# Substitutions in a minibinder against an Hsp90 ATPase activator homologue

The target is the Activator of Hsp90 ATPase homologue 1/2-like C-terminal domain-containing protein from Actinomycetes.

Target sequence: MPLDPIVCETVVPVTPTQAFVGFTAQMGEWWDPMLSPDPATYSSIEIDPQGDVATVHEGGERYVWGRVTTWEPLGHYGQEFWLGHEQAQPTQLDVTFTDAGPGTTVRLEHGGWADGSEEVRARYTHWDAMLARFAAHVS

Starting minibinder sequence: DEELERMFREIERLLEELREAEPSQLKLDFDAYFTLLAIYFKEKERRGYPVDIERFRRLLNEGKRIKKEAEERQ

Predicted structure:
Amino acid sequence: MPLDPIVCETVVPVTPTQAFVGFTAQMGEWWDPMLSPDPATYSSIEIDPQGDVATVHEGGERYVWGRVTTWEPLGHYGQEFWLGHEQAQPTQLDVTFTDAGPGTTVRLEHGGWADGSEEVRARYTHWDAMLARFAAHVS
Amino acid sequence: DEELERMFREIERLLEELREAEPSQLKLDFDAYFTLLAIYFKEKERRGYPVDIERFRRLLNEGKRIKKEAEERQ
């Protein structure tokens, strides 16, 4: 049986446009540098809507850890995800942005877990904290 | 095209907010404006509509002008 996605959700006090842009174009500003290949040199994250997702480090060095699979402004951002595991076994990160009246519901789903991935999946315990960093950034 | 019209109204709304923007949200608001502006004009091209290059340039330059003025106030 396939493993269920990890699901986290928050409501932010901004429009879906602002939430989408804050999550994607500004990802490097709220991303926890400790969750990068080299925290000491971490600078930013670059997202190519037609290609790769990478951390950028001092000297311009890039580490590719994802690939955009869905670019549907302003409601859905999706990418293959392999930061913390091998690219040959990518997982899938999907983020949706839904108008919630005075704000926007941002739902993050980290799925695509292959059979036998229980131990790897169990390591991803900090998406709530990451989504909280995002929420503080746009609030 | 109703979707494109909603996007353009959002661009206009963002531009007006930028003229009155509070410093705490300035970067996100400018990034939202420029990102949506690019999305709108790329989508018009993809759907086969005429693309008004002069309108694109005017909106781009107005956003840049407002951004420069806002940075000078800080």

Structures and outcomes alike are computed, not measured, with each effect drawn from comparing predicted interfaces.

## Mutant 1

The binder takes glutamine 25 to methionine and isoleucine 39 to serine. Versus the starting design, this mutant is predicted to bind far tighter.

Both positions lie in helix 2, where residue 25 makes no lasting target contact in either form. Binder Ile39 rests against target Pro73, whereas Ser39 hydrogen-bonds to target Trp71. Binder Met7 and Leu36 also gain packing against target Leu74 and Pro73, respectively. The smaller serine may let the helices settle closer, though its effect is not isolated. Both substitutions carry forward.

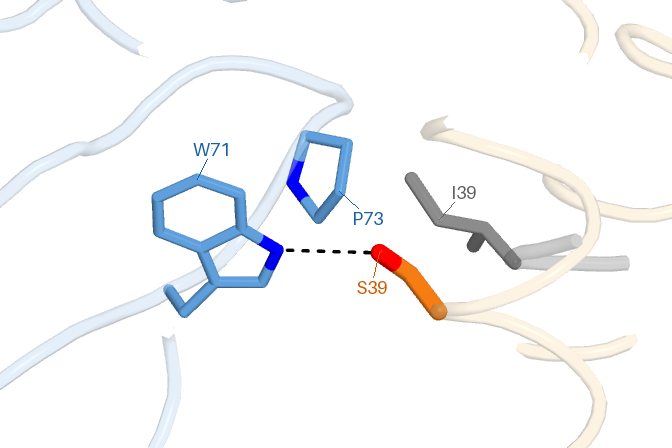
Isoleucine 39 to serine beside target Trp71 and Pro73, with the old side chain gray, the new one orange and target residues blue. Only one of the repeated predictions is pictured each time, with dashes for its possible hydrogen bonds; the text goes by what most predictions agree on, which may be fewer bonds.

## Mutant 2

Owing to aspartate 31 to glutamate, serine 39 to aspartate and lysine 42 to serine, the modelled complex weakens greatly.

Along binder helix 2, residue 31 loses its hydrogen bond to target Gln26 and only grazes Val21 and Ala25. Residue 39 trades its bond to target Trp71 for packing against Pro73, and residue 42 leaves target Gln50. The lost hydrogen bonds plausibly contribute. Mutant 1 remains the best design so far.

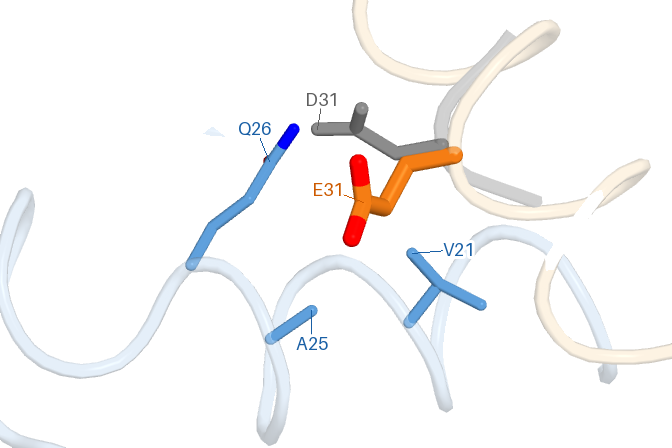
Aspartate 31 to glutamate, with target Val21, Ala25 and Gln26.

## Mutant 3

Calculations indicate that leucine 28 to aspartate with aspartate 29 to threonine strongly disfavors complex formation.

In helix 2 of mutant 1, Leu28 nestles against target Gln18, Val21 and Val138, while Asp29 hydrogen-bonds to that same glutamine. The new mutant cannot be placed reliably on the target. Burying a carboxylate beside valines is probably costly, and threonine may not preserve the bond. Neither substitution is kept.

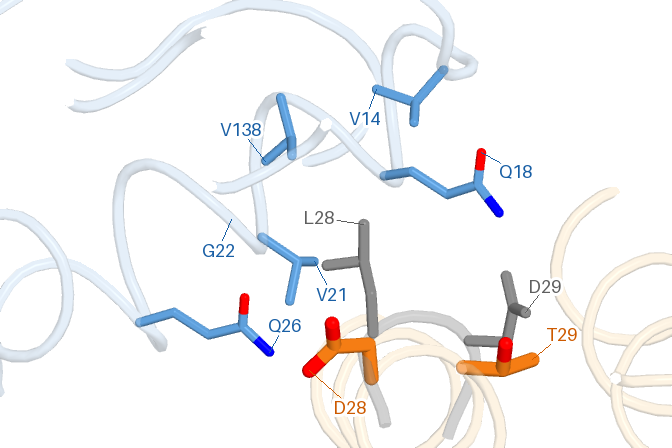
Leucine 28 to aspartate and aspartate 29 to threonine, overlaid on the earlier pose near target Gln18, Val21 and Val138.

## Mutant 4

The substitutions are threonine 35 to valine and isoleucine 66 to valine. Predicted outcome: essentially no change in affinity.

Valine resembles threonine in shape, and either one at binder position 35 lies against target Val21. Residue 66, in binder helix 3, has no persistent target contact before or after. The similar contacts fit the similar outcome, and mutant 1 stays.

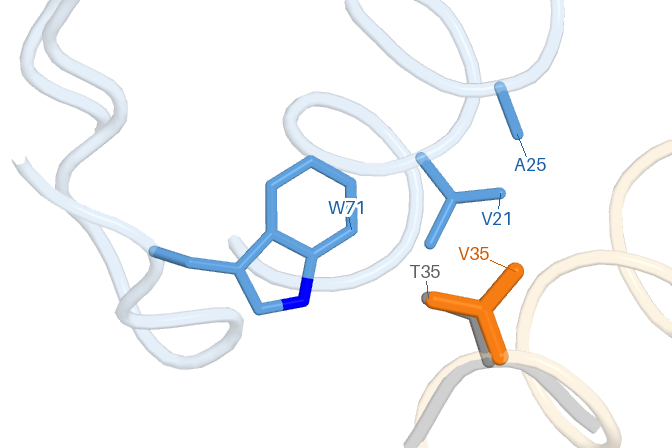
Threonine 35 to valine, with target Val21, Ala25 and Trp71.

## Mutant 5

Glutamate 10 to leucine and leucine 36 to asparagine are built into the best design so far. The result is expected to be a much weaker binder.

Beforehand, binder Glu10 in helix 1 leans on target Leu74, and binder Leu36 on target Pro73. Afterward, no dependable binding arrangement emerges. Polar asparagine may suit this nonpolar loop patch poorly, but either substitution could be responsible. Both are dropped.

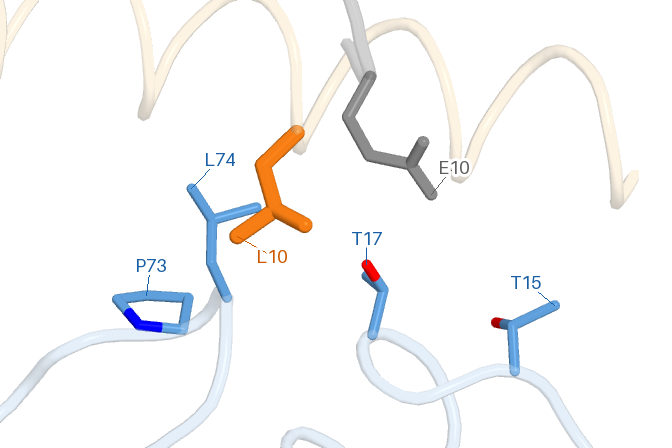
Glutamate 10 to leucine, with target Thr15, Thr17, Pro73 and Leu74.

## Mutant 6

This mutant combines glutamate 10 to threonine with aspartate 29 to leucine. Versus the best design so far, predicted binding is far weaker.

Its position on the target is uncertain, so new contacts cannot be assigned. Threonine may be too short to reach target Leu74 as binder Glu10 does, and a leucine side chain cannot reproduce the hydrogen bond from binder Asp29 to target Gln18. Mutant 1 is retained.

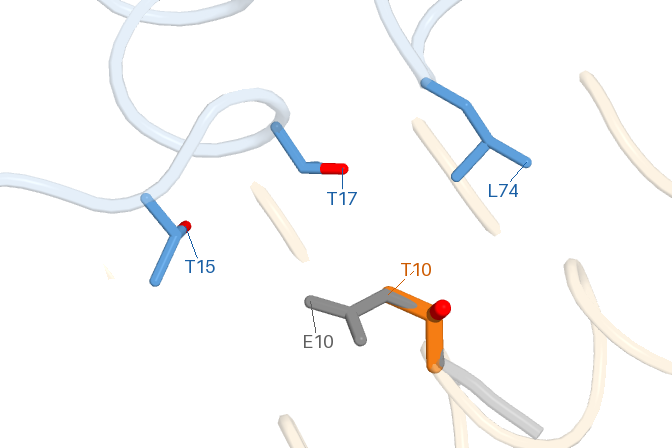
Glutamate 10 to threonine, overlaid on the earlier pose near target Thr15, Thr17 and Leu74.

## Mutant 7

With threonine 35 to phenylalanine and lysine 42 to histidine, the computed complex weakens sharply.

The original binder residues meet target Val21 and Gln50, respectively, while the mutant has no trustworthy placement. Since threonine and valine both fit at position 35, an aromatic ring may simply be too bulky, although histidine could also contribute. Neither carries forward.

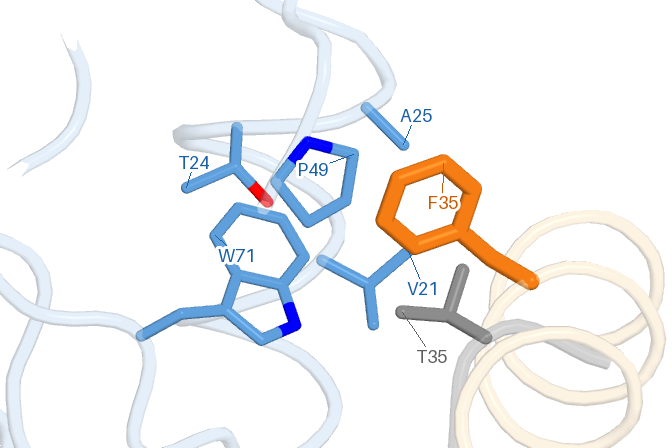
Threonine 35 to phenylalanine, with target Val21, Thr24, Ala25, Pro49 and Trp71.

## Mutant 8

By calculation, methionine 7 to phenylalanine with glutamate 10 to threonine heavily disfavors association.

In binder helix 1, Phe7 covers target Pro73 and Leu74 as methionine does, but Thr10 loses glutamate's contact with Leu74. Binder Leu36 gains packing against target Thr17. Both mutants carrying Thr10 fare badly, which suggests that reach matters here, though neither isolates it. Mutant 1 stands.

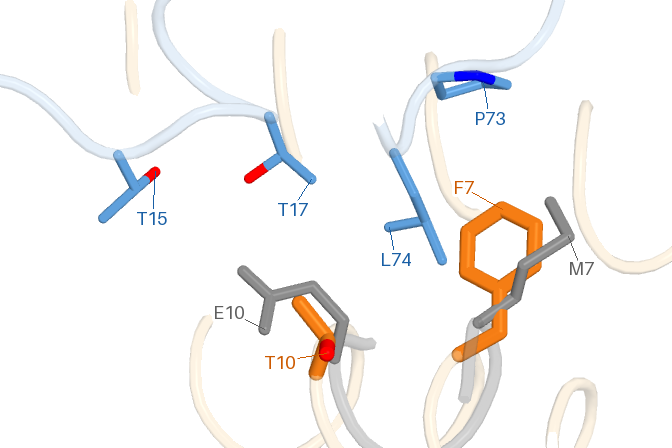
Methionine 7 to phenylalanine and glutamate 10 to threonine, with target Thr15, Thr17, Pro73 and Leu74.

## Mutant 9

The substitutions are glutamate 3 to arginine, arginine 6 to isoleucine and aspartate 29 to arginine. Predicted outcome: a large loss of affinity.

Binder residue 3 shifts its faint contact from target Leu74 to Glu72. Residue 6 now only skims target Leu74, and residue 29 brushes target Gln18 instead of hydrogen-bonding to it. Binder Leu14 and Ala32 gain packing against target Thr17, and binder Glu17 bonds to target Gln18, but binder Ser39 loses its bond to target Trp71. This pattern suggests a shift into a poorer fit. All three substitutions are discarded.

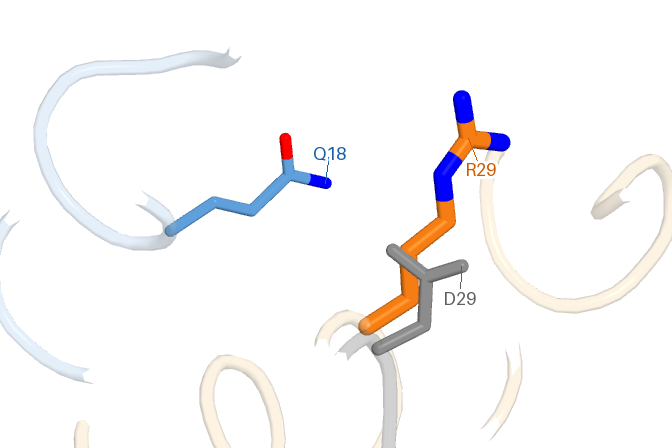
Aspartate 29 to arginine, with target Gln18.

## Mutant 10

Threonine 35 to valine and lysine 64 to glutamate are built into mutant 1. Toward the target, the new mutant is the stronger predicted binder.

Binder residue 35 still sits against target Val21, and residue 64 in helix 3 has no stable target contact either way, so the contacts do not explain the gain. Val35 brought no gain in mutant 4 with a different partner. Glu64 may therefore help through charge effects, or that earlier partner may have masked a benefit. This becomes the best design so far.

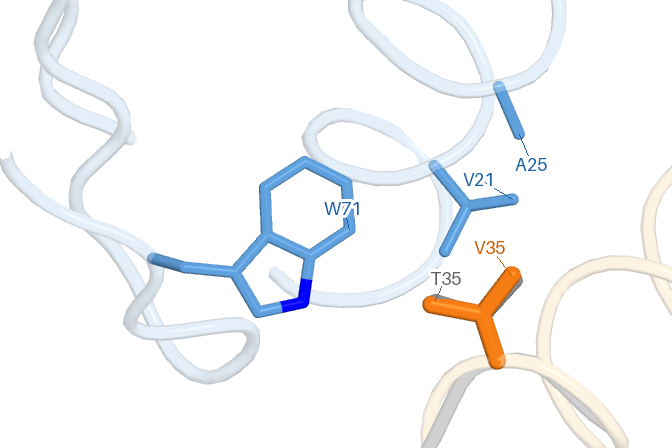
Threonine 35 to valine beside target Val21, Ala25 and Trp71.

## Mutant 11

This mutant pairs glutamate 3 to lysine with alanine 32 to lysine. Versus mutant 10, it is expected to bind far more weakly.

Binder Glu3 only grazes target Leu74, but binder Ala32 tucks against target Gln18 and Val21. The mutant finds no convincing docked position, plausibly because a long, charged lysine cannot fit where a methyl group meets the target helix. Neither substitution is kept.

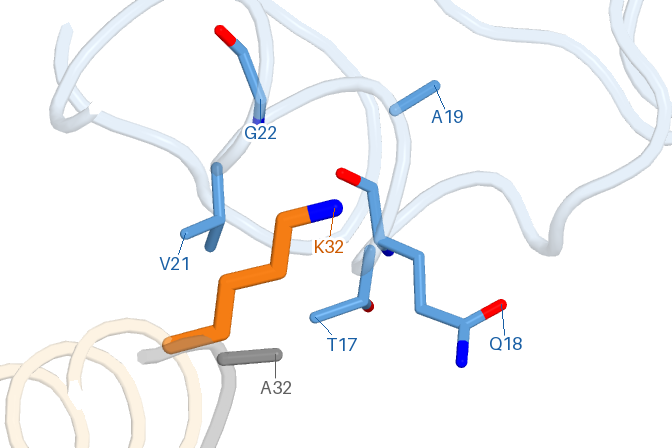
Alanine 32 to lysine, overlaid on the earlier pose near target Thr17, Gln18, Val21 and Gly22.

## Mutant 12

Owing to leucine 26 to phenylalanine, aspartate 29 to phenylalanine and aspartate 31 to glutamate, the modelled complex weakens.

Binder residue 26 still makes no lasting contact. Phe29 lies against target Gln18 without aspartate's hydrogen bond, while Glu31 keeps the bond to target Gln26 and adds packing. Binder Leu14 now meets target Thr17 and Gln18, and binder Glu17 bonds to the latter, but binder Ser39 releases target Trp71. The new contacts apparently do not repay the lost bonds. Mutant 10 stays.

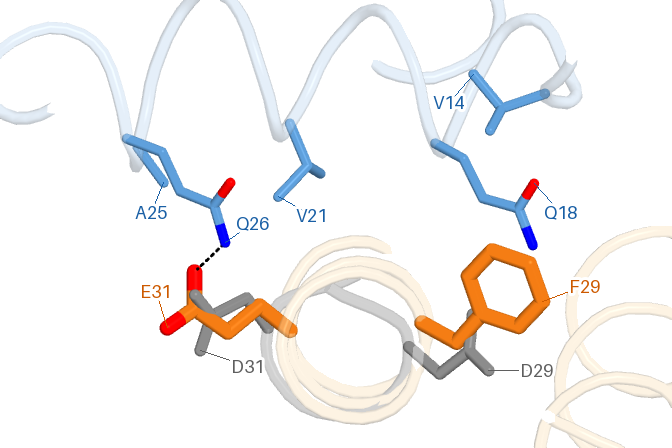
Aspartate 31 to glutamate and aspartate 29 to phenylalanine, with target Gln18, Val21 and Gln26.

## Mutant 13

Calculations indicate that glutamate 3 to arginine with aspartate 31 to glycine strongly disfavors the complex.

Binder Arg3 exchanges a glancing contact with target Leu74 for a salt bridge to Glu72. Binder Gly31 loses the bond to target Gln26 and scarcely reaches Val21. Binder Ala32 moves from target Val21 to Thr17, while binder Val35 and Leu36 gain target Pro73 and Leu74, respectively. Glycine may both remove an anchor and loosen helix 2, outweighing the salt bridge. Both substitutions are dropped.

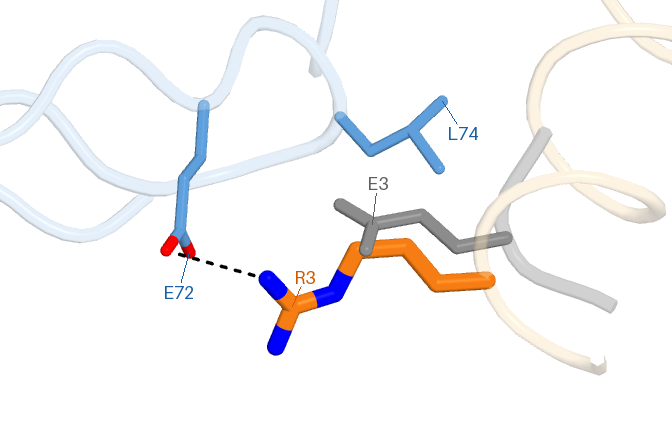
Glutamate 3 to arginine, with target Glu72 and Leu74.

## Mutant 14

The substitutions are arginine 6 to alanine, leucine 36 to methionine and isoleucine 66 to valine. Predicted outcome: a gain of affinity.

Binder Leu36 contacts target Pro73, whereas Met36 spans target Thr17, Pro73 and Leu74. Binder Ala6 gives up most of arginine's contact with that leucine, and residue 66 stays outside the interface. Binder Glu10 and Glu17 gain hydrogen bonds to target Thr17 and Gln18, respectively. Flexible methionine may better fill the space between the target's helix and loop, though its contribution is not isolated. All three carry forward.

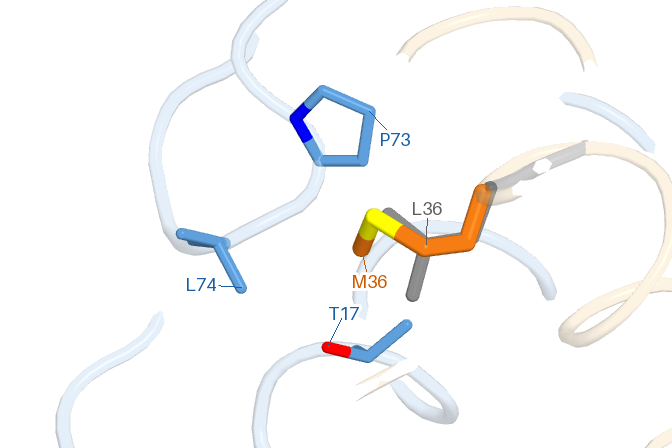
Leucine 36 to methionine, with target Thr17, Pro73 and Leu74.

## Mutant 15

Glutamate 3 to threonine and glutamate 12 to alanine are built into mutant 14. Predicted binding is neither appreciably stronger nor weaker.

In binder helix 1, residue 3 just brushes target Leu74 in both forms, and residue 12 never holds a target contact. These peripheral charges seem dispensable. Mutant 14 remains the best design so far.

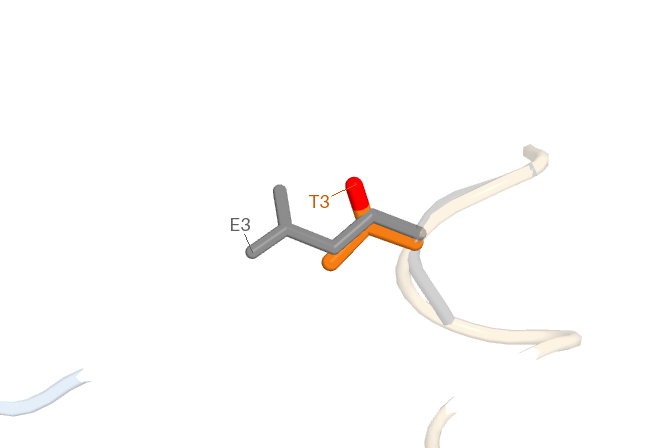
Glutamate 3 to threonine, with no target residue near enough to draw.

## Mutant 16

This mutant carries lysine 42 to serine and proline 50 to glutamate. Versus the best design so far, it is predicted to bind about the same.

Binder Ser42 replaces lysine's packing against target Gln50 with a hydrogen bond, possibly an even trade. The binder's own residue 50, in a loop, makes no sustained target contact before or after. Neither substitution is adopted.

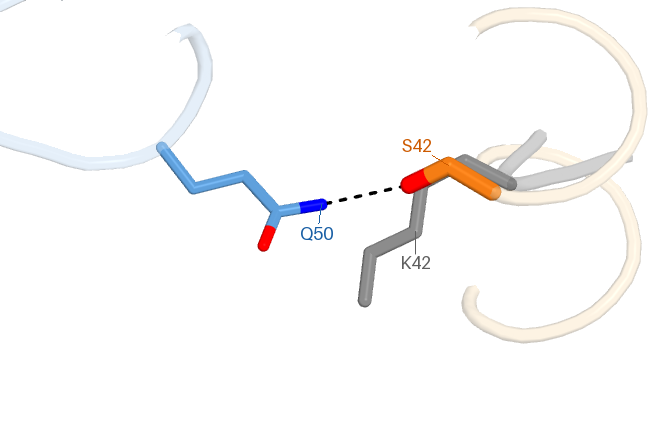
Lysine 42 to serine, with target Gln50.

## The resulting design

Mutant 14 is the overall best, with a confidently modelled interface and far stronger predicted binding than the start. It carries Ala6, Met25, Val35, Met36, Ser39, Glu64 and Val66.

Final sequence: DEELEAMFREIERLLEELREAEPSMLKLDFDAYFVMLASYFKEKERRGYPVDIERFRRLLNEGERVKKEAEERQ

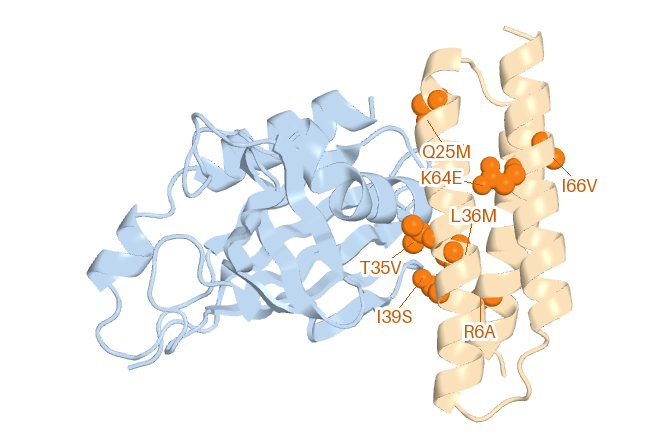
The whole final complex, with the target pale blue, the binder pale orange and side chains that differ from the start as orange spheres.

## What this target wants from a binder

Because substitutions come in groups, single-position preferences are inferences. The predictions favor a nonpolar face on binder helix 2: leucine at 28, small alanine at 32 and compact valine or threonine at 35 around target Val21, with methionines at 36 and, from helix 1, at 7 against the target's Pro73–Leu74 loop.

Around that face they favor polar partners of suitable length: binder Glu10 for target Thr17, binder Glu17 and Asp29 for target Gln18, binder Asp31 for target Gln26, and binder Ser39 for target Trp71. Binder Arg13 also hydrogen-bonds to target Thr15, and binder Lys27 forms a salt bridge with target Glu29, though neither is varied. Binder position 42 appears to accept lysine or serine.

The predictions disfavor binders with charge at 28 or 32, bulk at 35, asparagine at 36, or replacements for Glu10, Asp29 and Asp31. Extra peripheral contacts do not appear to compensate for disturbing the central packing and its surrounding hydrogen bonds.